Substitutions in a nanobody against a tRNA ligase C-terminal domain-containing protein

The target was a His/Gly/Thr/Pro-type tRNA ligase C-terminal domain-containing protein from Gammaproteobacteria, possibly a single domain of it.

Target sequence: MLPEWIHPLPVAIATVDESVINYADTLVDLLRLADLHVLTDHSNSSVARKIKRFHQMKIPNILLVGEQEMKTHQVALRRGKSVTTIEKTKLVEQLLAYRNV

Starting nanobody, numbered sequentially along the chain: EVQLVESGGGLVQPGGSLRLSCAASGRTDNTVVMGWYRQAPGKGRELVAGIIAGGGNTGYADSVKGRFTISRDNAKNTLYLQMNSLRPEDTAVYYCAFLIVHDDDGTLSLRGYWGQGTLVTVSS

Folding the sequences together gives this model.
Amino acid sequence: MLPEWIHPLPVAIATVDESVINYADTLVDLLRLADLHVLTDHSNSSVARKIKRFHQMKIPNILLVGEQEMKTHQVALRRGKSVTTIEKTKLVEQLLAYRNV
Amino acid sequence: EVQLVESGGGLVQPGGSLRLSCAASGRTDNTVVMGWYRQAPGKGRELVAGIIAGGGNTGYADSVKGRFTISRDNAKNTLYLQMNSLRPEDTAVYYCAFLIVHDDDGTLSLRGYWGQGTLVTVSS
């Protein structure tokens, strides 16, 4: 349970295709255990459309998961135009560091 | 297994200072949040201070702001609480707590760990 002074920003997760959905769901489960508000898009839509939709919803943290991320145990975090690759075990820690707008 | 061991408690006069230490051992490399909690007799455990491993942001209970400072030494895997200007109402058992991500063959978990506590008594 997060201490009361921590107010994490919402996070969305977009999968490239069906082959990575189970991996992505392990990340979703972890994020929800950490009390983060998580939105998912496992649809067949293109990654670009998923990013556009989440951006229109004003979600500041967008996670991108493809086959490379699954194989290397990583996730790509998109914030605006910046993309950073994060080890899956460091994901919660990194997301909490972006508490401010 | 993760083990947390607090030290540095004791008897101190009002206005005095103490520094608490929490030595962590075991699978601690994916620590997310660390904190100090305290429990006075007959009361629930309350947050005193916390620190986020990523970025180092800190938070404090209002009752200790300006008097207590949380810090960590990653090289020694140790969490500290510097307590200045101590008051009788700070008397409590102080516990450190770590929130840690574990990856067991792809199964991710988030576990909380507590130390056994160290007693701080502030009295004339």

All structures and all changes in binding described here were predicted by computation, and none was checked by measurement.

Design 1. The starting nanobody received phenylalanine in place of Ile52 in CDR2 and threonine in place of Leu108 in CDR3. Ile52 had rested against the target's Ile6 and Leu96, and Leu108 against its Leu30 and Lys88. The pair was predicted to weaken binding severely and was not kept. No reliable binding arrangement emerged, so new contacts could not be assessed. A bulky ring at one hydrophobic contact or a short polar side chain at the other could each have been responsible.

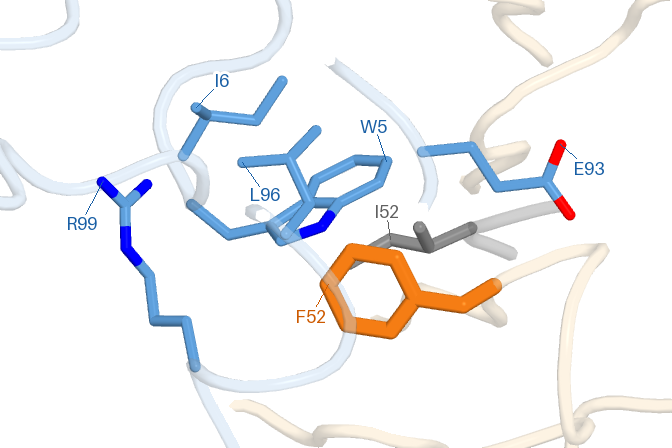
Phenylalanine in place of Ile52 near the target's Trp5, Ile6 and Leu96, with the old side chain in gray, the new one in orange and target residues in blue. In every panel, a dashed line is a polar contact in that particular model; a bond that most other predictions lack is treated as absent in the text.

Design 2. Leucine went in place of Asn30 in CDR1, and lysine in place of Ile52. Asn30 had lain against the target's Thr89 and hydrogen-bonded to both Thr89 and Lys90, while Ile52 had covered its Ile6 and Leu96. Carrying both substitutions, the modelled complex appeared far less stable than the starting one, which remained the best design so far. The nanobody could not be placed with confidence. Leucine has no side-chain group for hydrogen bonding, and lysine brought a charge to a hydrophobic patch, so either may have done the damage.

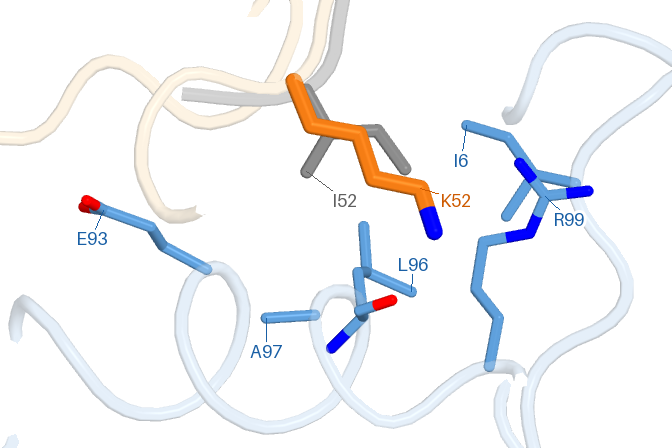
Lysine in place of Ile52, overlaid on the starting design's pose, with the target's Ile6, Glu93 and Leu96.

Design 3. Two CDR3 residues changed, with tyrosine in place of Val101 and alanine in place of Ser109. Val101 had sat against the target's Leu30 and Thr89, whereas Ser109 only grazed that leucine. It would seem that these substitutions left predicted affinity much lower, and both were dropped. The position of the nanobody became uncertain. Crowding by a large ring where a compact valine had fitted was a plausible cause, although the serine substitution could not be ruled out.

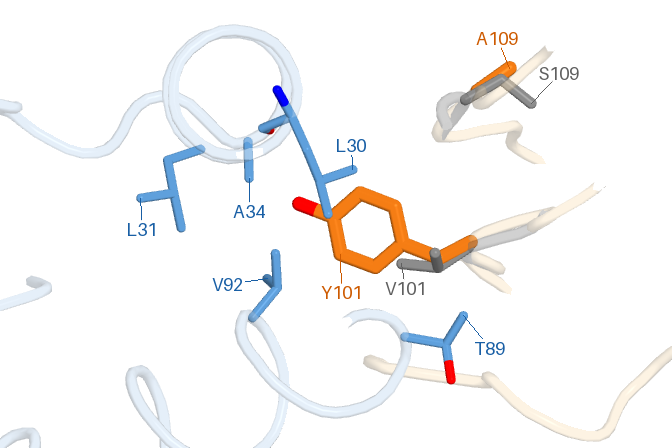
Tyrosine in place of Val101 and alanine in place of Ser109, overlaid on the starting design's pose, with the target's Leu30, Ala34, Thr89 and Val92.

Design 4. This design had serine in place of Asp29 in CDR1 and arginine in place of Asn57 in CDR2. Asp29 had made a backbone hydrogen bond to the target's Lys90, and Asn57 had only brushed its Ala97 and Arg99. The predicted outcome for engagement of the target was an improvement, and this became the best design so far. Ser29 kept the backbone bond. Arg57 lay against the target's Trp5 and Arg99 and hydrogen-bonded to the backbone of its Leu96, while the binder's Gly54 lost a backbone bond to the target's Glu93. Arginine's long reach and hydrogen-bond donors may have outweighed the like charge of Arg99 nearby, but the two substitutions were not separated, so neither could take the credit alone.

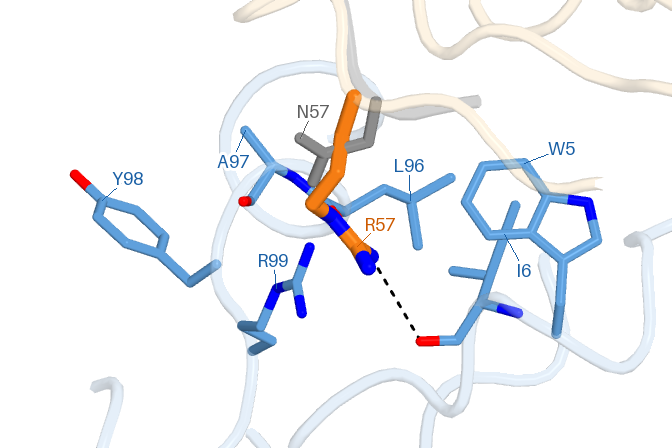
Arginine in place of Asn57, with the target's Trp5, Leu96, Ala97 and Arg99.

Design 5. Tyrosine was put in place of the new Arg57, which had touched the target's Trp5 and Arg99 and bonded to the Leu96 backbone. The computed call was much worse than design 4, so arginine stayed. Tyr57 leaned on the target's Ala97 and Arg99 but lost both the Trp5 contact and the hydrogen bond. The binder's Gly54 regained its bond to the target's Glu93. This suggested that arginine's own contacts were worth more than that bond and the relief of charge repulsion together.

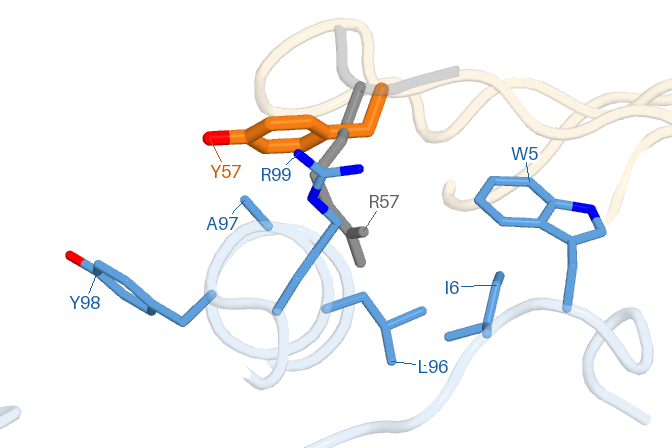
Tyrosine in place of Arg57, with the target's Trp5, Leu96, Ala97 and Arg99.

Design 6. The only substitution was tyrosine in place of Leu108, the CDR3 residue lying against the target's Leu30 and Lys88. It was predicted to weaken binding greatly, and design 4 stood. No dependable model of the complex resulted. Leucine suits a surface formed by another leucine and the hydrocarbon stem of a lysine, and a longer, rigid ring with a hydroxyl tip probably fitted it poorly.

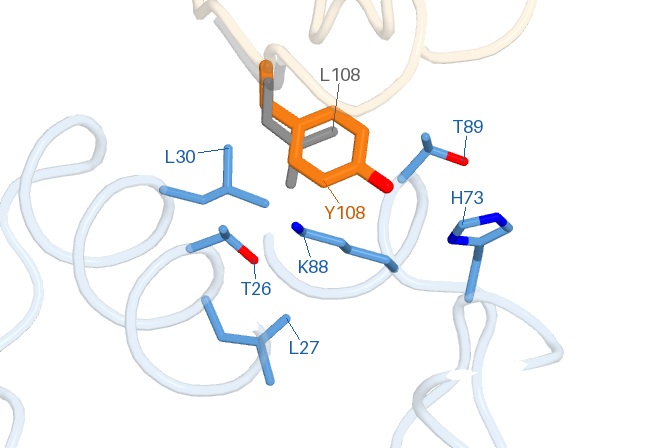
Tyrosine in place of Leu108, with the target's Thr26, Leu27, Leu30 and Lys88.

Design 7. Alanine went in place of Leu99, a CDR3 residue in only marginal contact with the target's Met1. With this substitution, the modelled complex appeared far less stable than the best design so far, and leucine was retained. Ala99 grazed the target's Met1 and Leu2. Elsewhere, the binder's Val33 and Leu47 picked up the target's Leu2 and Pro3 respectively, and Arg57 bonded to the backbone of its Arg99, while the binder's Val32 lost contact with Glu93. These shifts did not explain so large a loss. Leu99 may have supported the nanobody's own loop structure.

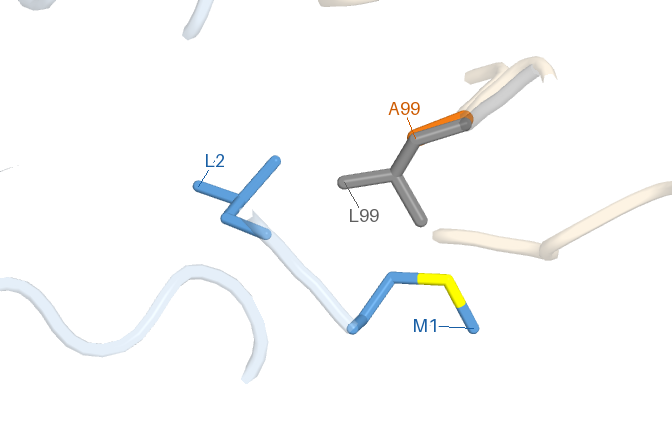
Alanine in place of Leu99, with the target's Met1 and Leu2.

Design 8. Isoleucine was tried in place of Thr31 in CDR1, which had scarcely reached the target's Glu93. It would seem that this left predicted affinity about where it was, and design 4 remained the best so far. Ile31 had the same faint contact with Glu93. The added hydrophobic surface apparently found nothing on the target to cover.

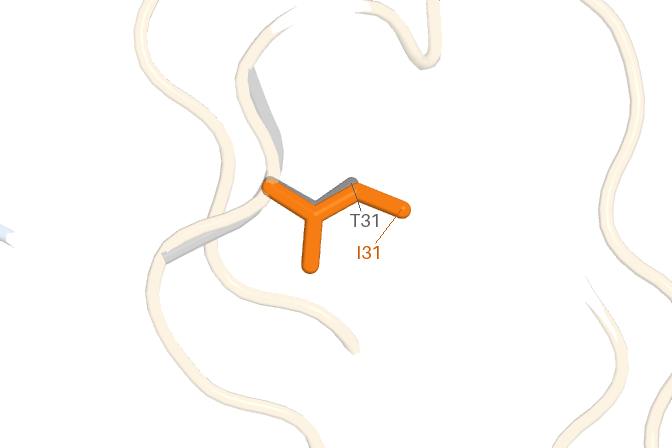
Isoleucine in place of Thr31, with no target residue close enough to be drawn.

Design 9. Glutamate was put in place of Ile52, which in the best design so far nestled against the target's Trp5, Ile6 and Leu96. The predicted outcome for engagement of the target was a large loss, and the substitution was discarded. The model gave no trustworthy binding position. Burying a carboxylate among hydrophobic side chains is costly, and the target's nearby Glu93 may have added repulsion.

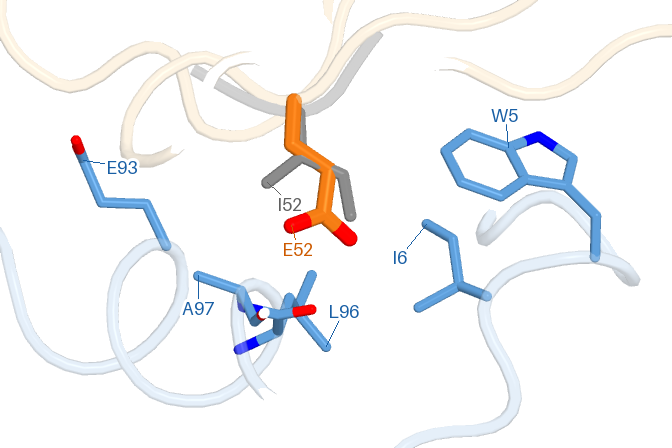
Glutamate in place of Ile52, overlaid on the pose of design 4, with the target's Trp5, Ile6, Glu93 and Leu96.

Design 10. Phenylalanine in place of Ile52 was now tried alone, at the same contact with the target's Trp5, Ile6 and Leu96. The computed call was far worse than design 4, so isoleucine stayed. Again the nanobody had no well-defined placement. Since phenylalanine is also hydrophobic, the site appeared to select for size and shape as well as for lack of charge. This substitution might by itself have accounted for design 1.

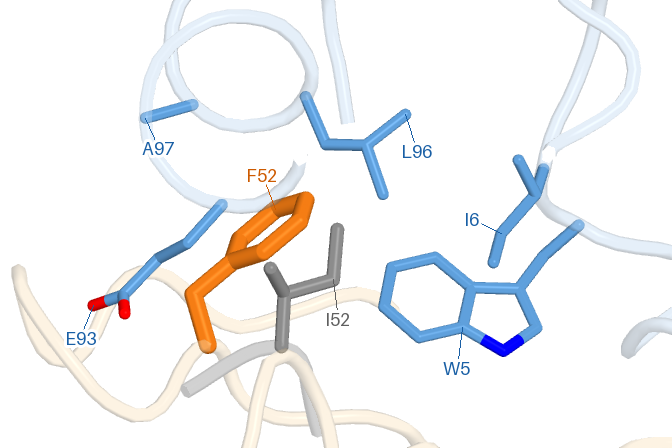
Phenylalanine in place of Ile52, with the target's Trp5, Ile6, Glu93 and Leu96.

Design 11. Asparagine went in place of Leu108, changing the side chain that met the target's Leu30 and Lys88. This was predicted to weaken binding sharply and was not carried forward. The complex could not be modelled convincingly. Asparagine is close to leucine in size, which pointed to polarity as the problem. Together with the tyrosine result, it suggested a need for an aliphatic side chain of moderate size.

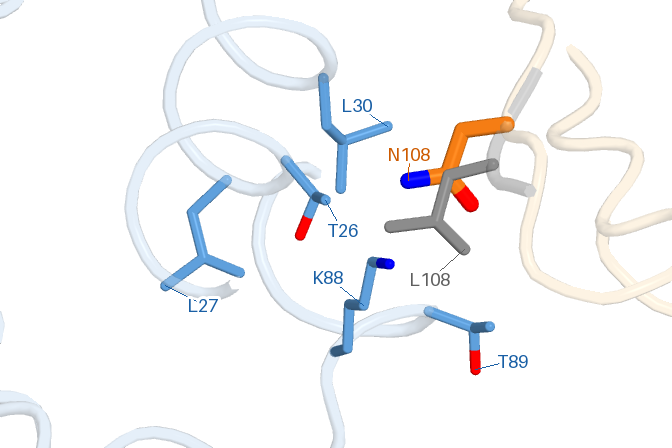
Asparagine in place of Leu108, with the target's Leu27, Leu30, Lys88 and Thr89.

Design 12. Alanine was put in place of Gly54 in CDR2, which had only skimmed the target's Glu93 and Ala97. Carrying the alanine, the modelled complex appeared more stable than design 4 and became the best design so far. Ala54 made contact with the target's Glu93 and Gln94. Its methyl group probably filled a small gap against that helix, and it may also have made the glycine-rich loop less flexible.

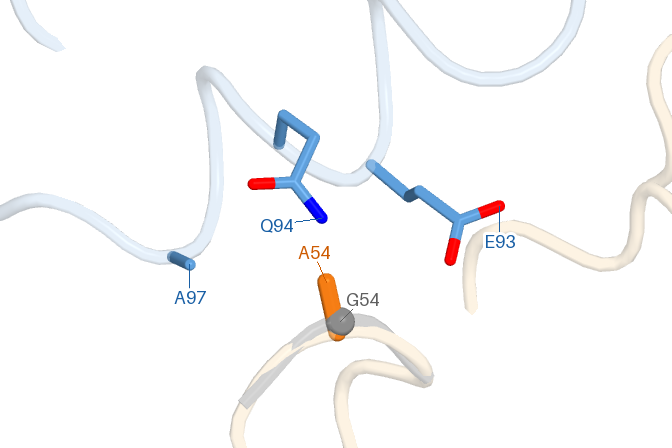
Alanine in place of Gly54, with the target's Glu93, Gln94 and Ala97.

Design 13. Leucine went in place of Val33, a CDR1 residue resting on the target's Pro3 and Ile6. It would seem that this left predicted affinity higher than in design 12, and it was carried forward. The binder's Leu33 kept both contacts and also reached the target's Trp5. The framework residue Leu47 traded that tryptophan for the target's Pro3, and Arg57 gained a hydrogen bond to the backbone of its Ile6. The longer side chain likely filled the hydrophobic patch near the target's N terminus more completely.

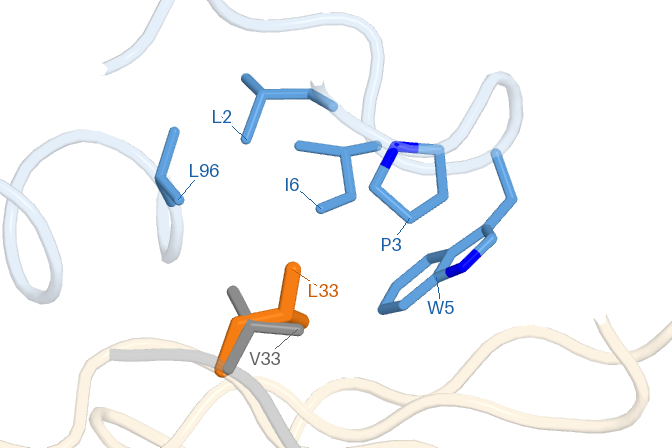
Leucine in place of Val33, with the target's Pro3, Trp5 and Ile6.

Design 14. This design had lysine in place of Val32 and isoleucine in place of Gly50. Val32 had sat against the target's Val92 and Glu93, and Gly50 had lightly touched its Trp5. The predicted outcome for engagement of the target was a heavy loss relative to design 13, and neither was kept. No credible bound arrangement was found. Lysine might have paired with Glu93, but it also put a charged residue beside the hydrophobic Val92, and isoleucine may have lacked room next to Trp5. The two effects could not be told apart.

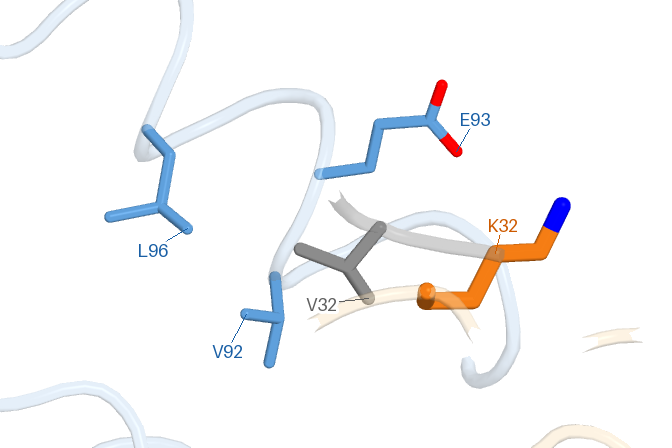
Lysine in place of Val32, with the target's Val92, Glu93 and Leu96.

Design 15. Glutamine was tried in place of Ser109, the CDR3 residue that just brushed the target's Leu30. The computed call was no real difference from design 13, so serine stayed. Gln109 came no further into contact with Leu30. The side chain probably pointed mostly toward solvent, where one neutral polar group served as well as another.

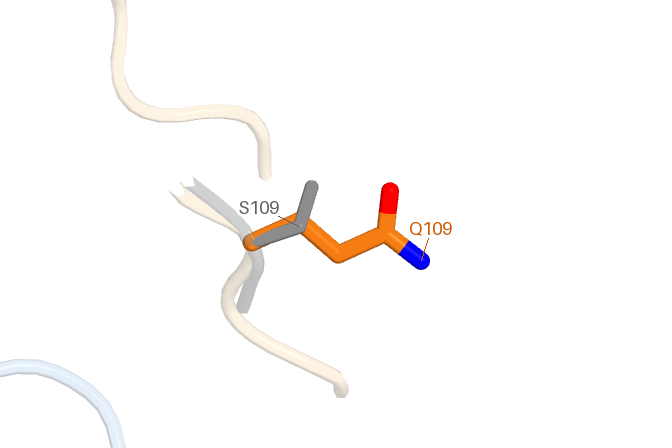
Glutamine in place of Ser109, with no target residue close enough to be drawn.

Design 16. Histidine went in place of Thr31, on the fringe of the target's Glu93. It was predicted to weaken binding, and design 13 stood. His31 remained at that fringe, while the binder's Ala53 gained a contact with Glu93 and Ala54 a backbone hydrogen bond to it. The contacts did not account for the loss. Since isoleucine had been tolerated, CDR1 may have preferred a beta-branched side chain here.

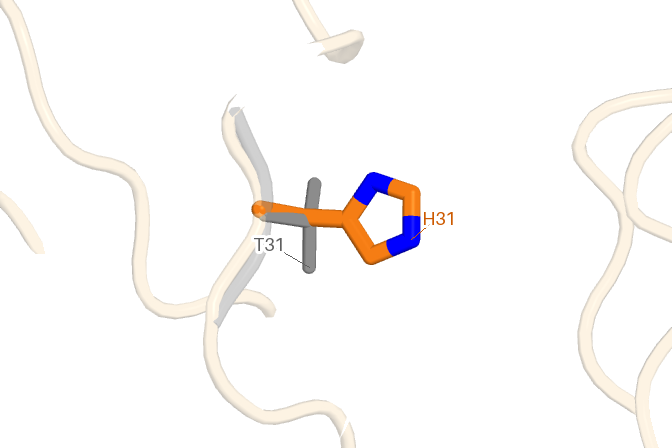
Histidine in place of Thr31, with no target residue close enough to be drawn.

Design 17. Valine was put in place of Leu110 in CDR3, which had lain across the target's Leu33 and Ala34. With valine, the modelled complex appeared less stable than the best design so far, and leucine was kept. Val110 still touched the target's Leu33 but no longer reached Ala34. The binder's Asp103 lost its salt bridge to the target's Lys88, and its Asn30 and Val101 lost their packing against Thr89, although Val101 picked up the target's Val92. The shorter side chain seemed to let CDR3 shift, loosening contacts beyond its own.

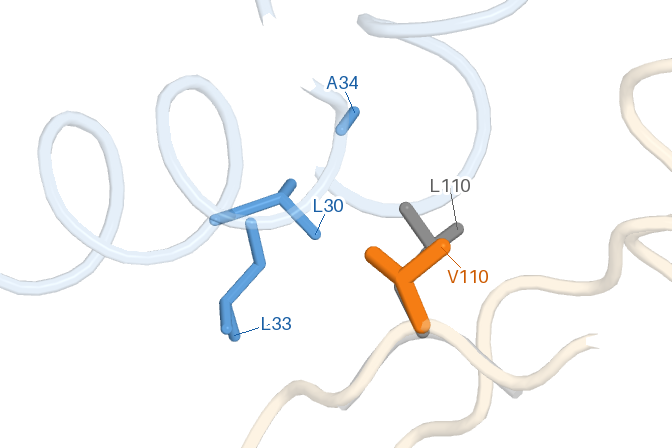
Valine in place of Leu110, with the target's Leu30, Leu33 and Ala34.

The best design overall was design 13, with serine in place of Asp29, leucine in place of Val33, alanine in place of Gly54 and arginine in place of Asn57. It was predicted to bind far better than the starting nanobody, and its interface was modelled with confidence.

Final sequence: EVQLVESGGGLVQPGGSLRLSCAASGRTSNTVLMGWYRQAPGKGRELVAGIIAAGGRTGYADSVKGRFTISRDNAKNTLYLQMNSLRPEDTAVYYCAFLIVHDDDGTLSLRGYWGQGTLVTVSS

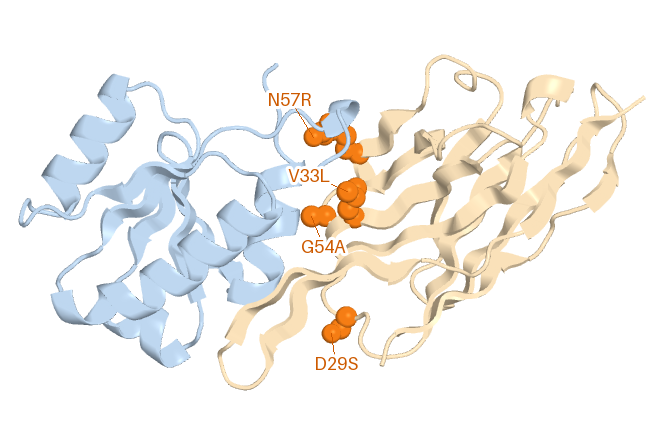
The whole final complex, with the target in pale blue, the nanobody in pale orange and the side chains that differ from the start as orange spheres.

The predictions favored aliphatic side chains of the right size on two hydrophobic areas of the target. Over Pro3, Trp5, Ile6 and Leu96, they favored leucine at binder position 33 and isoleucine at 52, with framework Leu47 alongside. Over the target's Leu30, Leu33 and Ala34, they favored leucines at binder positions 108 and 110, next to Val101. Around these areas, the preferred residues were a small alanine at 54 against the target's Glu93 and an arginine at 57, which lay on Trp5 and bonded to the target's backbone despite the nearby Arg99.

The best model also retained the binder's Val32 against the target's Val92 and Glu93, hydrogen bonds from Asn30 to Thr89 and Lys90, a backbone bond from Ser29 to Lys90, and the salt bridge from Asp103 to Lys88, though none of these was tested alone. Binder positions 31 and 109 offered no predicted gain. The predictions argued against a ring or a charge at 52, an aromatic or polar residue at 108, tyrosine at 57, histidine at 31, and shortening either Leu110 or Leu99, even though the latter hardly met the target.